# Designing a nanobody against a PqqD family protein

How does a nanobody hold on to a patch that is greasy in the middle and charged around the edge? Oily side chains must cover the middle, while charged ones need partners of opposite sign. The target is a PqqD family protein from a Methanophagales archaeon; its relatives are small proteins that help make the redox cofactor PQQ. No laboratory measurement enters this account: the structures and the binding effects are all computational predictions.

The target sequence is MAEVINKKGELAKNQDGTVVLVNEKEQAFQADEPIIAIWQMCDGTRTKEDISTIVIEQTSMTTEDAEKLVSDIIGKLKEVELVT

The starting nanobody is QVQLQESGGGLVQAGGSLRLSCAASGSTSGILSTGWYRQAPGKEREFVAAILFNGFTRYADSVKGRFTISRDNAKNTVYLQMNSLKPEDTAVYYCAVSKYSGGFEYYWGQGTQVTVSS

Backbone model:
């Protein structure tokens, strides 16, 4: 019913040590740790709802905050082809 | 509001160890990451280490293998174990928290001095 989310691309480091996510078109995007964490959770077995549940369990944030955070991050990752 | 209290700093000989603590109090729900930054006199503040809500850890290259970050959720405390200390590690160490509550929020401690003598 709900779609599972598959991460695409790779985690890499620039020469200055900053961490980037690189999509399959070799475009690099600087990402903060929360973005990288959610990207790594997109392992092809989890929906947005599954990821939101984990965020609630691990941070104790409200359901409303978790859903908005996860939806916003997944949306950005889709725009730059780092998830499907 | 989150209040952060660092402790554990001090004077130590090169090769020695210190453990820093960052205790969080107040509204601690929604914390996404807790990290350590340091600033030596005349230099820019630099990232040292962070632990994320999902347990992932990250370290600056200059401290990998020597420093270990850990978290005790029952105490709302994050630790930085600093081993094999060098004079170059001398700095004020700041604890920082990122939190999500209707938006991103960031909190800083007041810092604790670490001095490594040769």
């Amino acid at each position: 019913m709900a779609e599972v989310i598959n991460k695409k691309g790779e985690l890499a480091k620039n020469q200055d040590g900053t961490v980037v996510l690189v999509n399959e078109k070799e475009q690099a995007f600087q990402a903060d740790e929360p973005i990288i964490a959610i990207w790594q959770m997109c392992d092809g077995t989890r929906t947005k709802e599954d990821i939101s549940t984990i965020v609630i369990e691990q941070t104790s944030m409200t359901t409303e905050d978790a859903e908005k955070l996860v939806s916003d991050i997944i949306g950005k990752l889709k725009e730059v082809e780092l998830v499907t | 509001q989150v209040q952060l209290q660092e402790s554990g700093g001090g004077l130590v000989q090169a090769g020695g160890s210190l453990r820093l603590s960052c205790a969080a109090s107040g509204s601690t729900s929604g914390i996404l990451s807790t990290g350590w930054y340091r600033q030596a006199p005349g230099k820019e503040r630099e990232f040292v280490a962070a632990i994320l809500f999902n347990g992932f850890t990250r370290y600056a290259d200059s401290v990998k293998g020597r420093f270990t970050i850990s978290r005790d959720n029952a105490k709302n405390t994050v630790y930085l174990q600093m081993n094999s200390l060098k004079p170059e590690d001398t700095a004020v160490y700041y604890c920082a928290v990122s939190k999500y509550s209707g938006g991103f929020e960031y909190y800083w401690g007041q810092g604790t001095q670490v001095t490594v003598s040769s």

Residues are numbered sequentially along each chain as shown, not by an antibody scheme.

What does the starting design do at this site? In its modelled complex, CDR2 residue F53 sits among the target's A37, M41, V55, Q58 and T59. Y100 in CDR3 covers M61, D65 and L69, and L32 in CDR1 reaches P34 and L69. Around this core, the binder's R58 forms a salt bridge with the target's E33, and its D61 pairs with K13. The backbone of G30 in CDR1 hydrogen-bonds with the backbone of T59. Each mutant below changes the best design so far.

## F56I, R58L and Y100F

What happens when two CDR2 residues and one CDR3 residue change together, F56 to isoleucine, R58 to leucine and Y100 to phenylalanine? The mutant is computed to be neutral, so the starting design stays in place. I56 still rests on the target's Q40, and F100 keeps Y100's neighbors while adding K68. L58 gives up the salt bridge with E33 and contact with V19, making only slight contact with E33 and I36. Perhaps that salt bridge contributes little overall, since losing it leaves the prediction level.

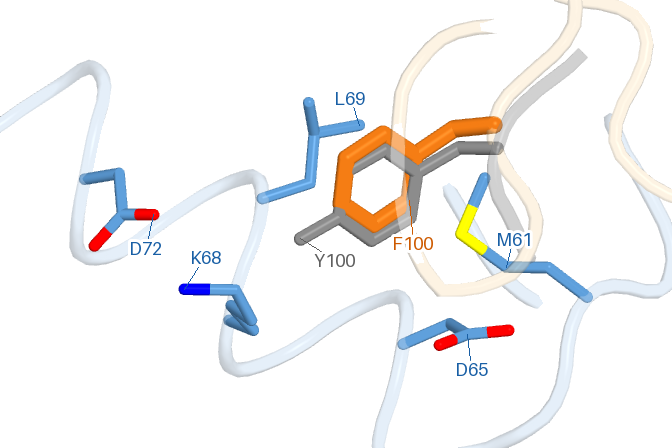
Y100F near the target's M61, D65, K68, L69 and D72, with the old side chain in gray, the new one in orange and target residues in blue. Here and below, any dashes link polar atoms that lie close in one sampled model; the text counts only contacts that most of the models share.

## G102L

Can the glycine at position 102 of CDR3 take a leucine side chain? Alone, this mutation is computed to be strongly unfavorable, and it is not kept. The backbone of G102 hydrogen-bonds to the target's D65; with L102, the model no longer settles on a trustworthy placement. The added bulk may disturb the loop in this design, though the contacts cannot show how.

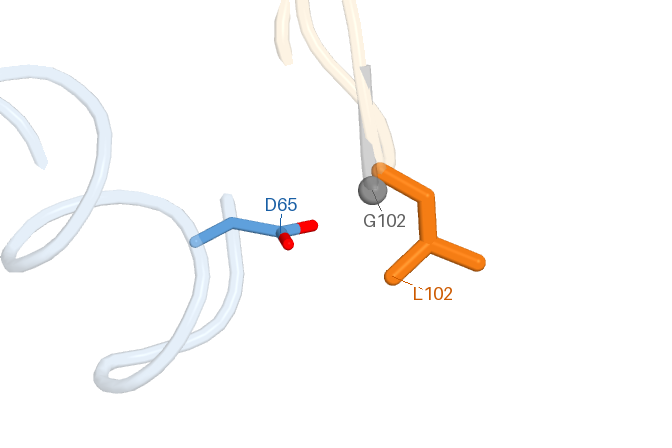
G102L beside the target's D65.

## G30S, F53L and F104W

What if G30 in CDR1 becomes serine, F53 in CDR2 becomes leucine and F104 in CDR3 becomes tryptophan? The mutant is computed to be strongly unfavorable, and the starting design remains the best so far. Before the change, G30 bonds to T59 through its backbone, F53 fills the space around A37, M41 and V55, and F104 lies against L69. Afterwards no reliable binding arrangement is predicted, so there are no new contacts to read and no way to tell which mutation does the harm.

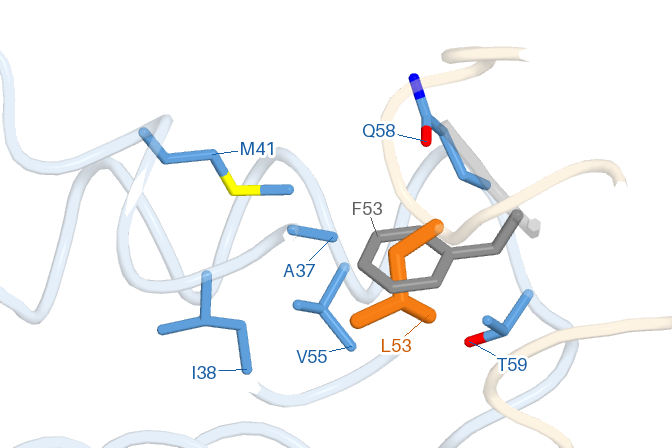
F53L near the target's A37, I38, M41, V55, Q58 and T59.

## R58Y

Is a tyrosine at position 58 of CDR2 as good as the arginine? The mutation is computed to be neutral, and it is not carried forward. R58 touches the target's V19 and forms a salt bridge with E33, whereas Y58 has only a faint contact with E33. As with leucine at this position, the lost charge pair seems to cost little, perhaps because the rest of the interface carries most of the predicted binding.

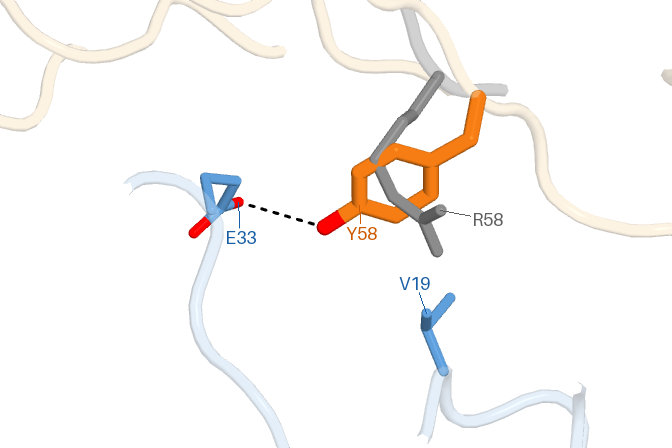
R58Y near the target's V19 and E33.

## G30P, I31W and Y100L

Could CDR1 accept proline at 30 and tryptophan at 31 while CDR3 swaps Y100 for leucine? Together these are computed to be strongly unfavorable, and the mutant is dropped. G30 supplies the backbone bond to T59, I31 only grazes T59, and Y100 covers M61, D65 and L69. The mutant has no dependable predicted pose. Proline lacks the backbone hydrogen that most residues can offer to a hydrogen bond, which may contribute, but the three mutations cannot be separated.

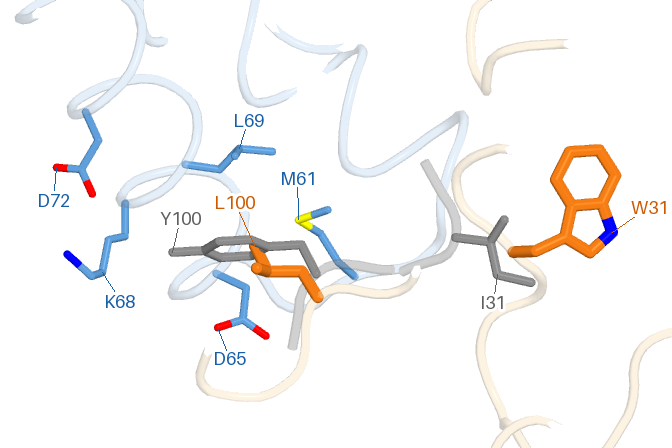
Y100L and I31W, with the mutant laid onto the earlier design's pose, near the target's M61, D65, K68, L69 and D72.

## Y100F alone

How much does the hydroxyl of Y100 matter when nothing else changes? Removing it is computed to be neutral, and the tyrosine stays. F100 holds on to M61, D65 and L69 and also touches K68, while F56 elsewhere in CDR2 loses its contact with Q40. The aromatic ring, which both residues share, probably does most of the work here.

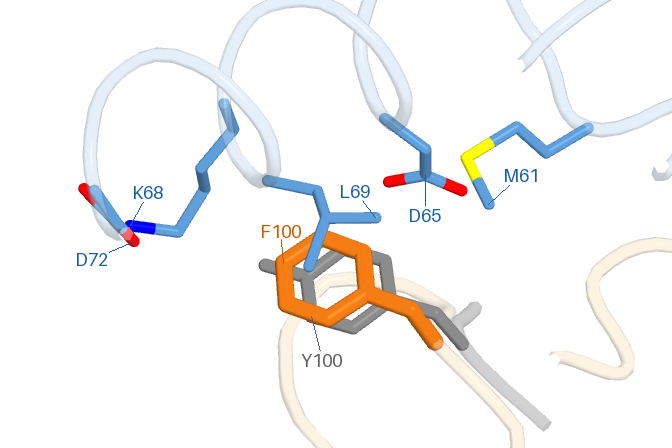
Y100F on its own, near the target's M61, D65, K68, L69 and D72.

## S33K, R58Y and G102L

What if S33 in CDR1 becomes lysine while R58 becomes tyrosine and G102 becomes leucine? This combination is computed to be favorable, and it becomes the best design so far. S33 has no steady partner on the target, but K33 forms a salt bridge with E33, the residue R58 used to pair with. Y58 rests against V19, and the backbone of L102 keeps the hydrogen bond to D65. Nearby, L52 gains contact with I36, and N54 reaches A37 and hydrogen-bonds to Q40. The new charge pair may help, but S33K is never tested alone. Nor do the contacts explain why G102L is tolerated here and not by itself.

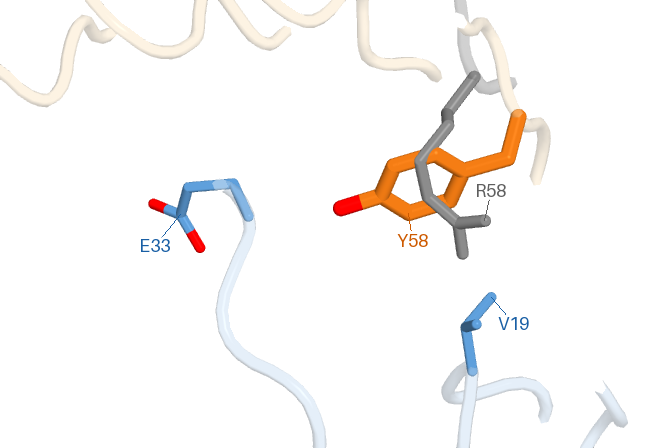
R58Y near the target's V19 and E33, in the mutant that also carries S33K and G102L.

## G30K

Can G30, in CDR1, carry a lysine? The mutation is computed to be strongly unfavorable, and the best design so far keeps its glycine. G30 lies close enough for its backbone to hydrogen-bond with that of T59 on the target. With K30, no trustworthy pose emerges. A long side chain may simply not fit where the two backbones come so near each other.

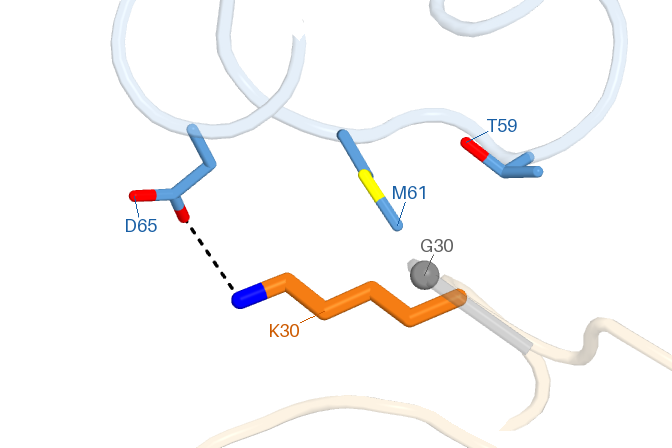
G30K near the target's T59, M61 and D65.

## Y59D

What does an acidic residue do at position 59 of CDR2? The mutation is computed to be favorable, and D59 is carried forward. The backbone of Y59 already hydrogen-bonds to the target's K13, and D59 keeps that bond while its side chain adds a salt bridge with the same lysine. Opposite charges attract, so the new pairing is a likely reason for the gain.

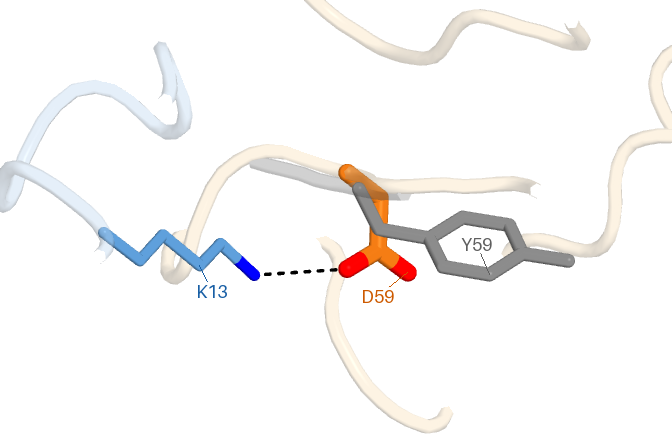
Y59D beside the target's K13.

## I31W, F56Y and L102Y

Would more aromatic surface help, with tryptophan at 31 in CDR1, tyrosine at 56 in CDR2 and tyrosine at 102 in CDR3? The combination is computed to be unfavorable, and it is set aside. The mutated positions look much as before: W31 just brushes T59, Y56 stays against L11, I36 and Q40, and the backbone of Y102 still bonds to D65. The one listed loss is elsewhere, where L32 lets go of L69. That may matter, but the contacts explain the result only in part.

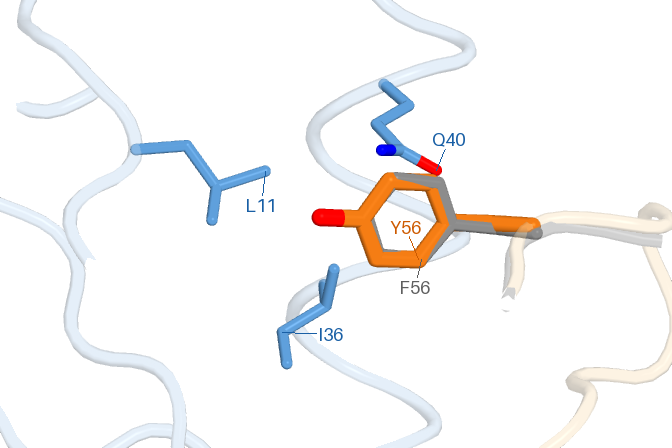
F56Y near the target's L11, I36 and Q40.

## G30R

Does arginine fare any differently from lysine at position 30 of CDR1? It is computed to be strongly unfavorable too, and G30 stays. The glycine's backbone bond to T59 is again the contact at stake, and again the model finds no dependable pose. Arginine is also long and bulky, so lack of room remains a reasonable inference.

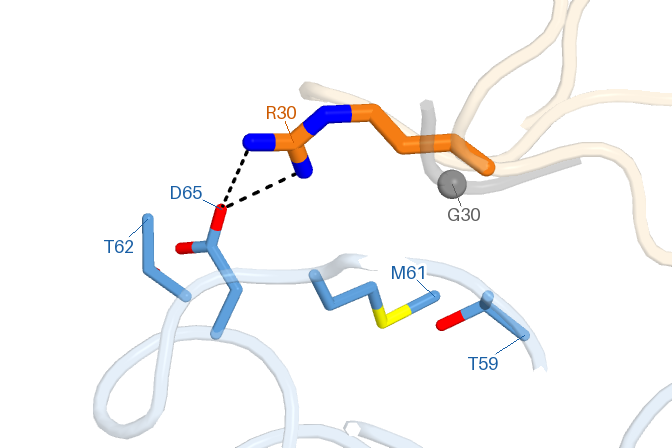
G30R near the target's T59, M61, T62 and D65.

## S29K, Y58K and D59E

What if S29 in CDR1 and Y58 in CDR2 both become lysine while D59 becomes glutamate? The mutant is computed to be unfavorable, and the best design so far is unchanged. K29 still sits on S60, and K58 trades contact with V19 for a salt bridge with E33. E59, however, has no steady partner, so both the backbone bond and the salt bridge to K13 disappear. L52, F53 and N54 also lose contacts with I36, V55 and A37, respectively. Glutamate has the same charge as aspartate but is longer, which may spoil the fit to K13, although the other two mutations could share the blame.

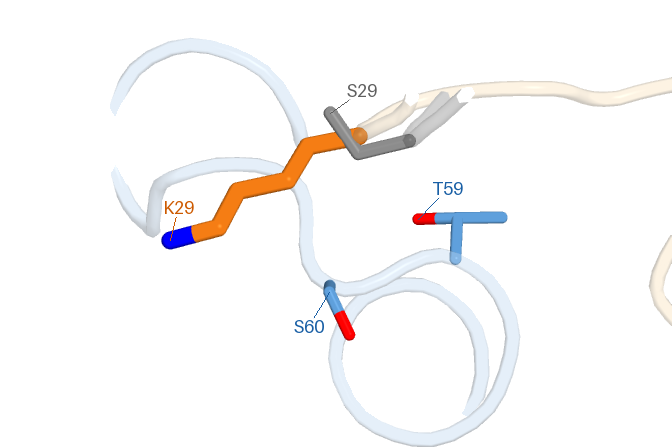
S29K near the target's T59 and S60.

## S29T, I31N and Y100V

Can small changes in CDR1, S29 to threonine and I31 to asparagine, go with valine in place of Y100 in CDR3? Together they are computed to be strongly unfavorable, and none is kept. S29 touches S60, I31 barely meets T59, and Y100 spreads over M61, D65 and L69. The mutant yields no reliable pose. Valine has no aromatic ring to cover that surface, a plausible weakness, but the test does not isolate it.

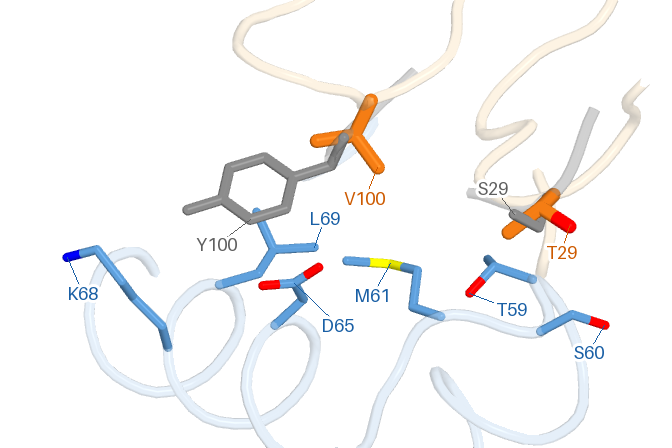
Y100V and S29T near the target's T59, S60, M61, D65, K68 and L69.

## Y100E

What happens when Y100 alone becomes glutamate? The mutation is computed to be strongly unfavorable, and the tyrosine remains. Y100 lies over M61 and L69, beside the acidic D65, and E100 leaves the model without a trustworthy placement. Swapping an aromatic ring for a negative charge at this largely oily spot probably removes cover that the interface needs.

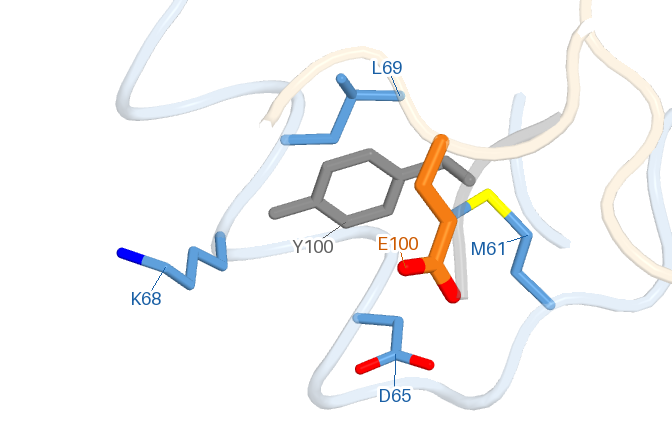
Y100E near the target's M61, D65, K68 and L69.

## S29Q, G30Y and F53T

Could glutamine at 29 and tyrosine at 30 in CDR1 be combined with threonine at 53 in CDR2? The mutant is computed to be strongly unfavorable, and it is not adopted. S29 touches S60, G30 makes its backbone bond to T59, and F53 reaches P34, A37, M41, V55, Q58 and T59. None of this can be traced in the mutant, whose pose is unreliable. Threonine is smaller and more polar than phenylalanine, so it may leave the oily pocket underfilled, but G30Y could equally be at fault.

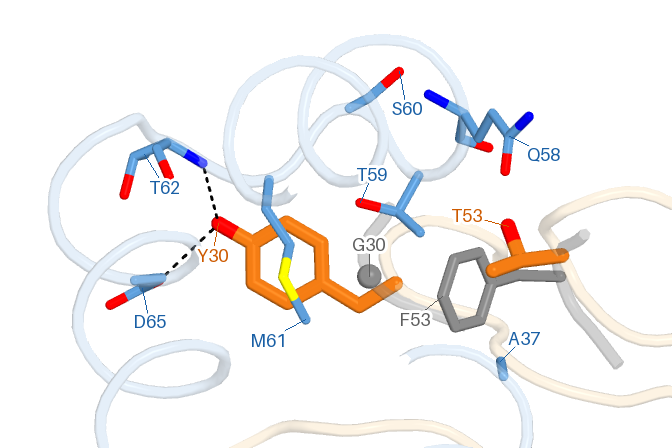
F53T and G30Y near the target's A37, Q58, T59, S60, M61, T62 and D65.

## N54R

Does N54 in CDR2 gain from becoming a long, positively charged arginine? The mutation is computed to be strongly unfavorable, and N54 is retained. The asparagine rests on A37 and hydrogen-bonds to Q40. R54 moves to M41 and Q58 instead, coming close to the target's R46, and F56 loses its contact with Q40. Repulsion between the two arginines is a likely part of the cost.

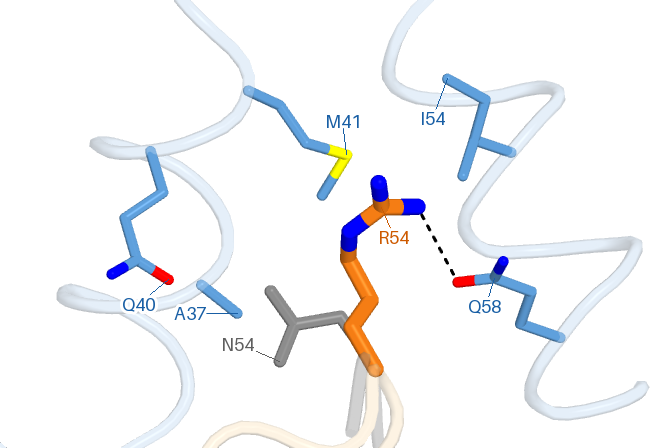
N54R near the target's A37, Q40, M41, I54 and Q58.

## F53L alone

Must position 53 of CDR2 be aromatic? With no other change, leucine there is computed to be neutral, and F53 stays. L53 keeps A37, M41, V55 and T59 but loses P34 and Q58, while neighboring L52 gains contact with A37. Leucine is smaller yet still oily, which may be enough to keep this part of the interface covered.

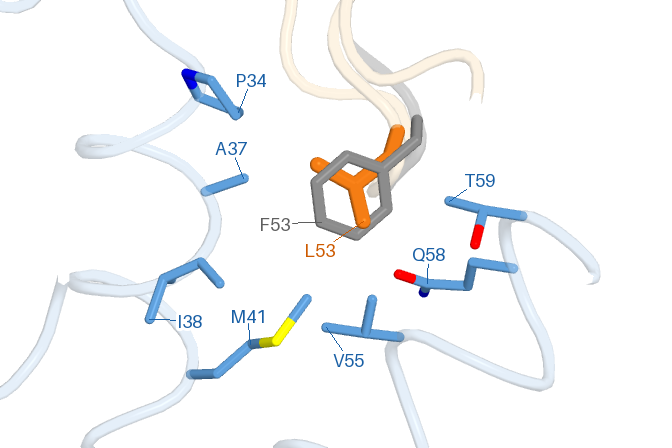
F53L on its own, near the target's P34, A37, I38, M41, V55, Q58 and T59.

## L52V

What does trimming L52 in CDR2 to valine do? The mutation is computed to be favorable, and V52 is carried forward. L52 touches I36, whereas V52 sits against E33, where Y58 now joins it, and K33 gains contact with P34. There are losses too: N54 gives up its hydrogen bond to Q40, and F56 its contacts with I36 and Q40. The smaller side chain may let its neighbors gather more closely around E33, but with contacts both won and lost, that remains tentative.

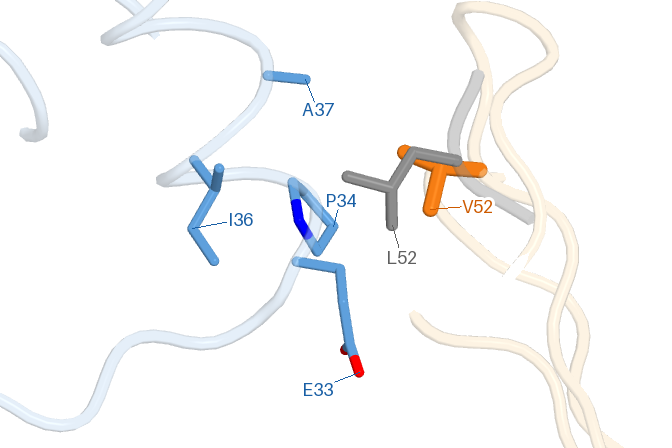
L52V near the target's E33, P34, I36 and A37.

## The overall best design

Which design comes out ahead? It is the one carrying S33K, L52V, R58Y, Y59D and G102L, and it is computed to be strongly favorable relative to the start. Its sequence is QVQLQESGGGLVQAGGSLRLSCAASGSTSGILKTGWYRQAPGKEREFVAAIVFNGFTYDADSVKGRFTISRDNAKNTVYLQMNSLKPEDTAVYYCAVSKYSLGFEYYWGQGTQVTVSS

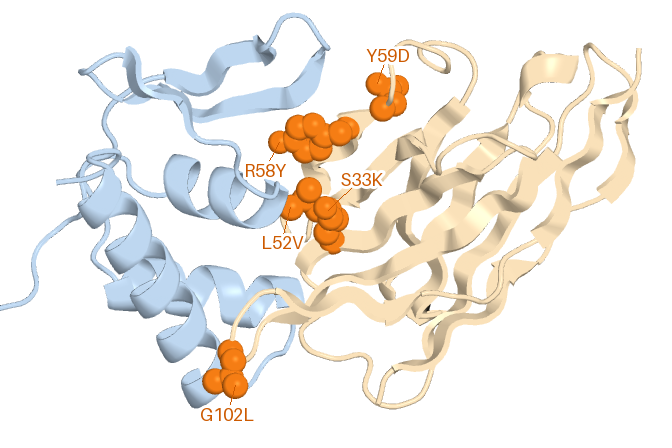
The whole final complex, with the target in pale blue, the binder in pale orange and the side chains that differ from the start as orange spheres.

## What this target wants from a binder

Which positions carry the predicted interface? In the final model, F53 covers the oily surface around P34, A37, M41 and V55, L32 bridges P34 and L69, and F104 rests on P34, I35 and I73. The predictions favor a large oily side chain at 53: leucine alone holds level there, while threonine appears only in a failed combination.

What belongs at position 100? An aromatic ring is the safest choice. Phenylalanine matches tyrosine in the starting design, glutamate alone fails, and leucine and valine fail in company with other mutations. In the final model, Y100 touches L69 and hydrogen-bonds to D72.

Where does charge help? Acidic E33 suits a positive partner, and K33 fills that role in the final design, though its own contribution is not isolated. Position 58 is more forgiving, since losing its arginine costs little. D59 opposite K13 is favored when tested alone, although that salt bridge is not among the main contacts of the final model. Glutamate at 59 loses K13, but in a mutant with other changes.

What should be avoided? Above all, side chains at position 30: lysine and arginine each fail alone, and serine, proline and tyrosine fail in combinations. Arginine at 54, near the target's R46, is also disfavored. Changes to S29 appear only in combinations that do worse, so leaving it alone is the cautious choice. Position 102 calls for care as well, because leucine fails alone yet belongs to the best design. A mutation's predicted value here can depend on its companions.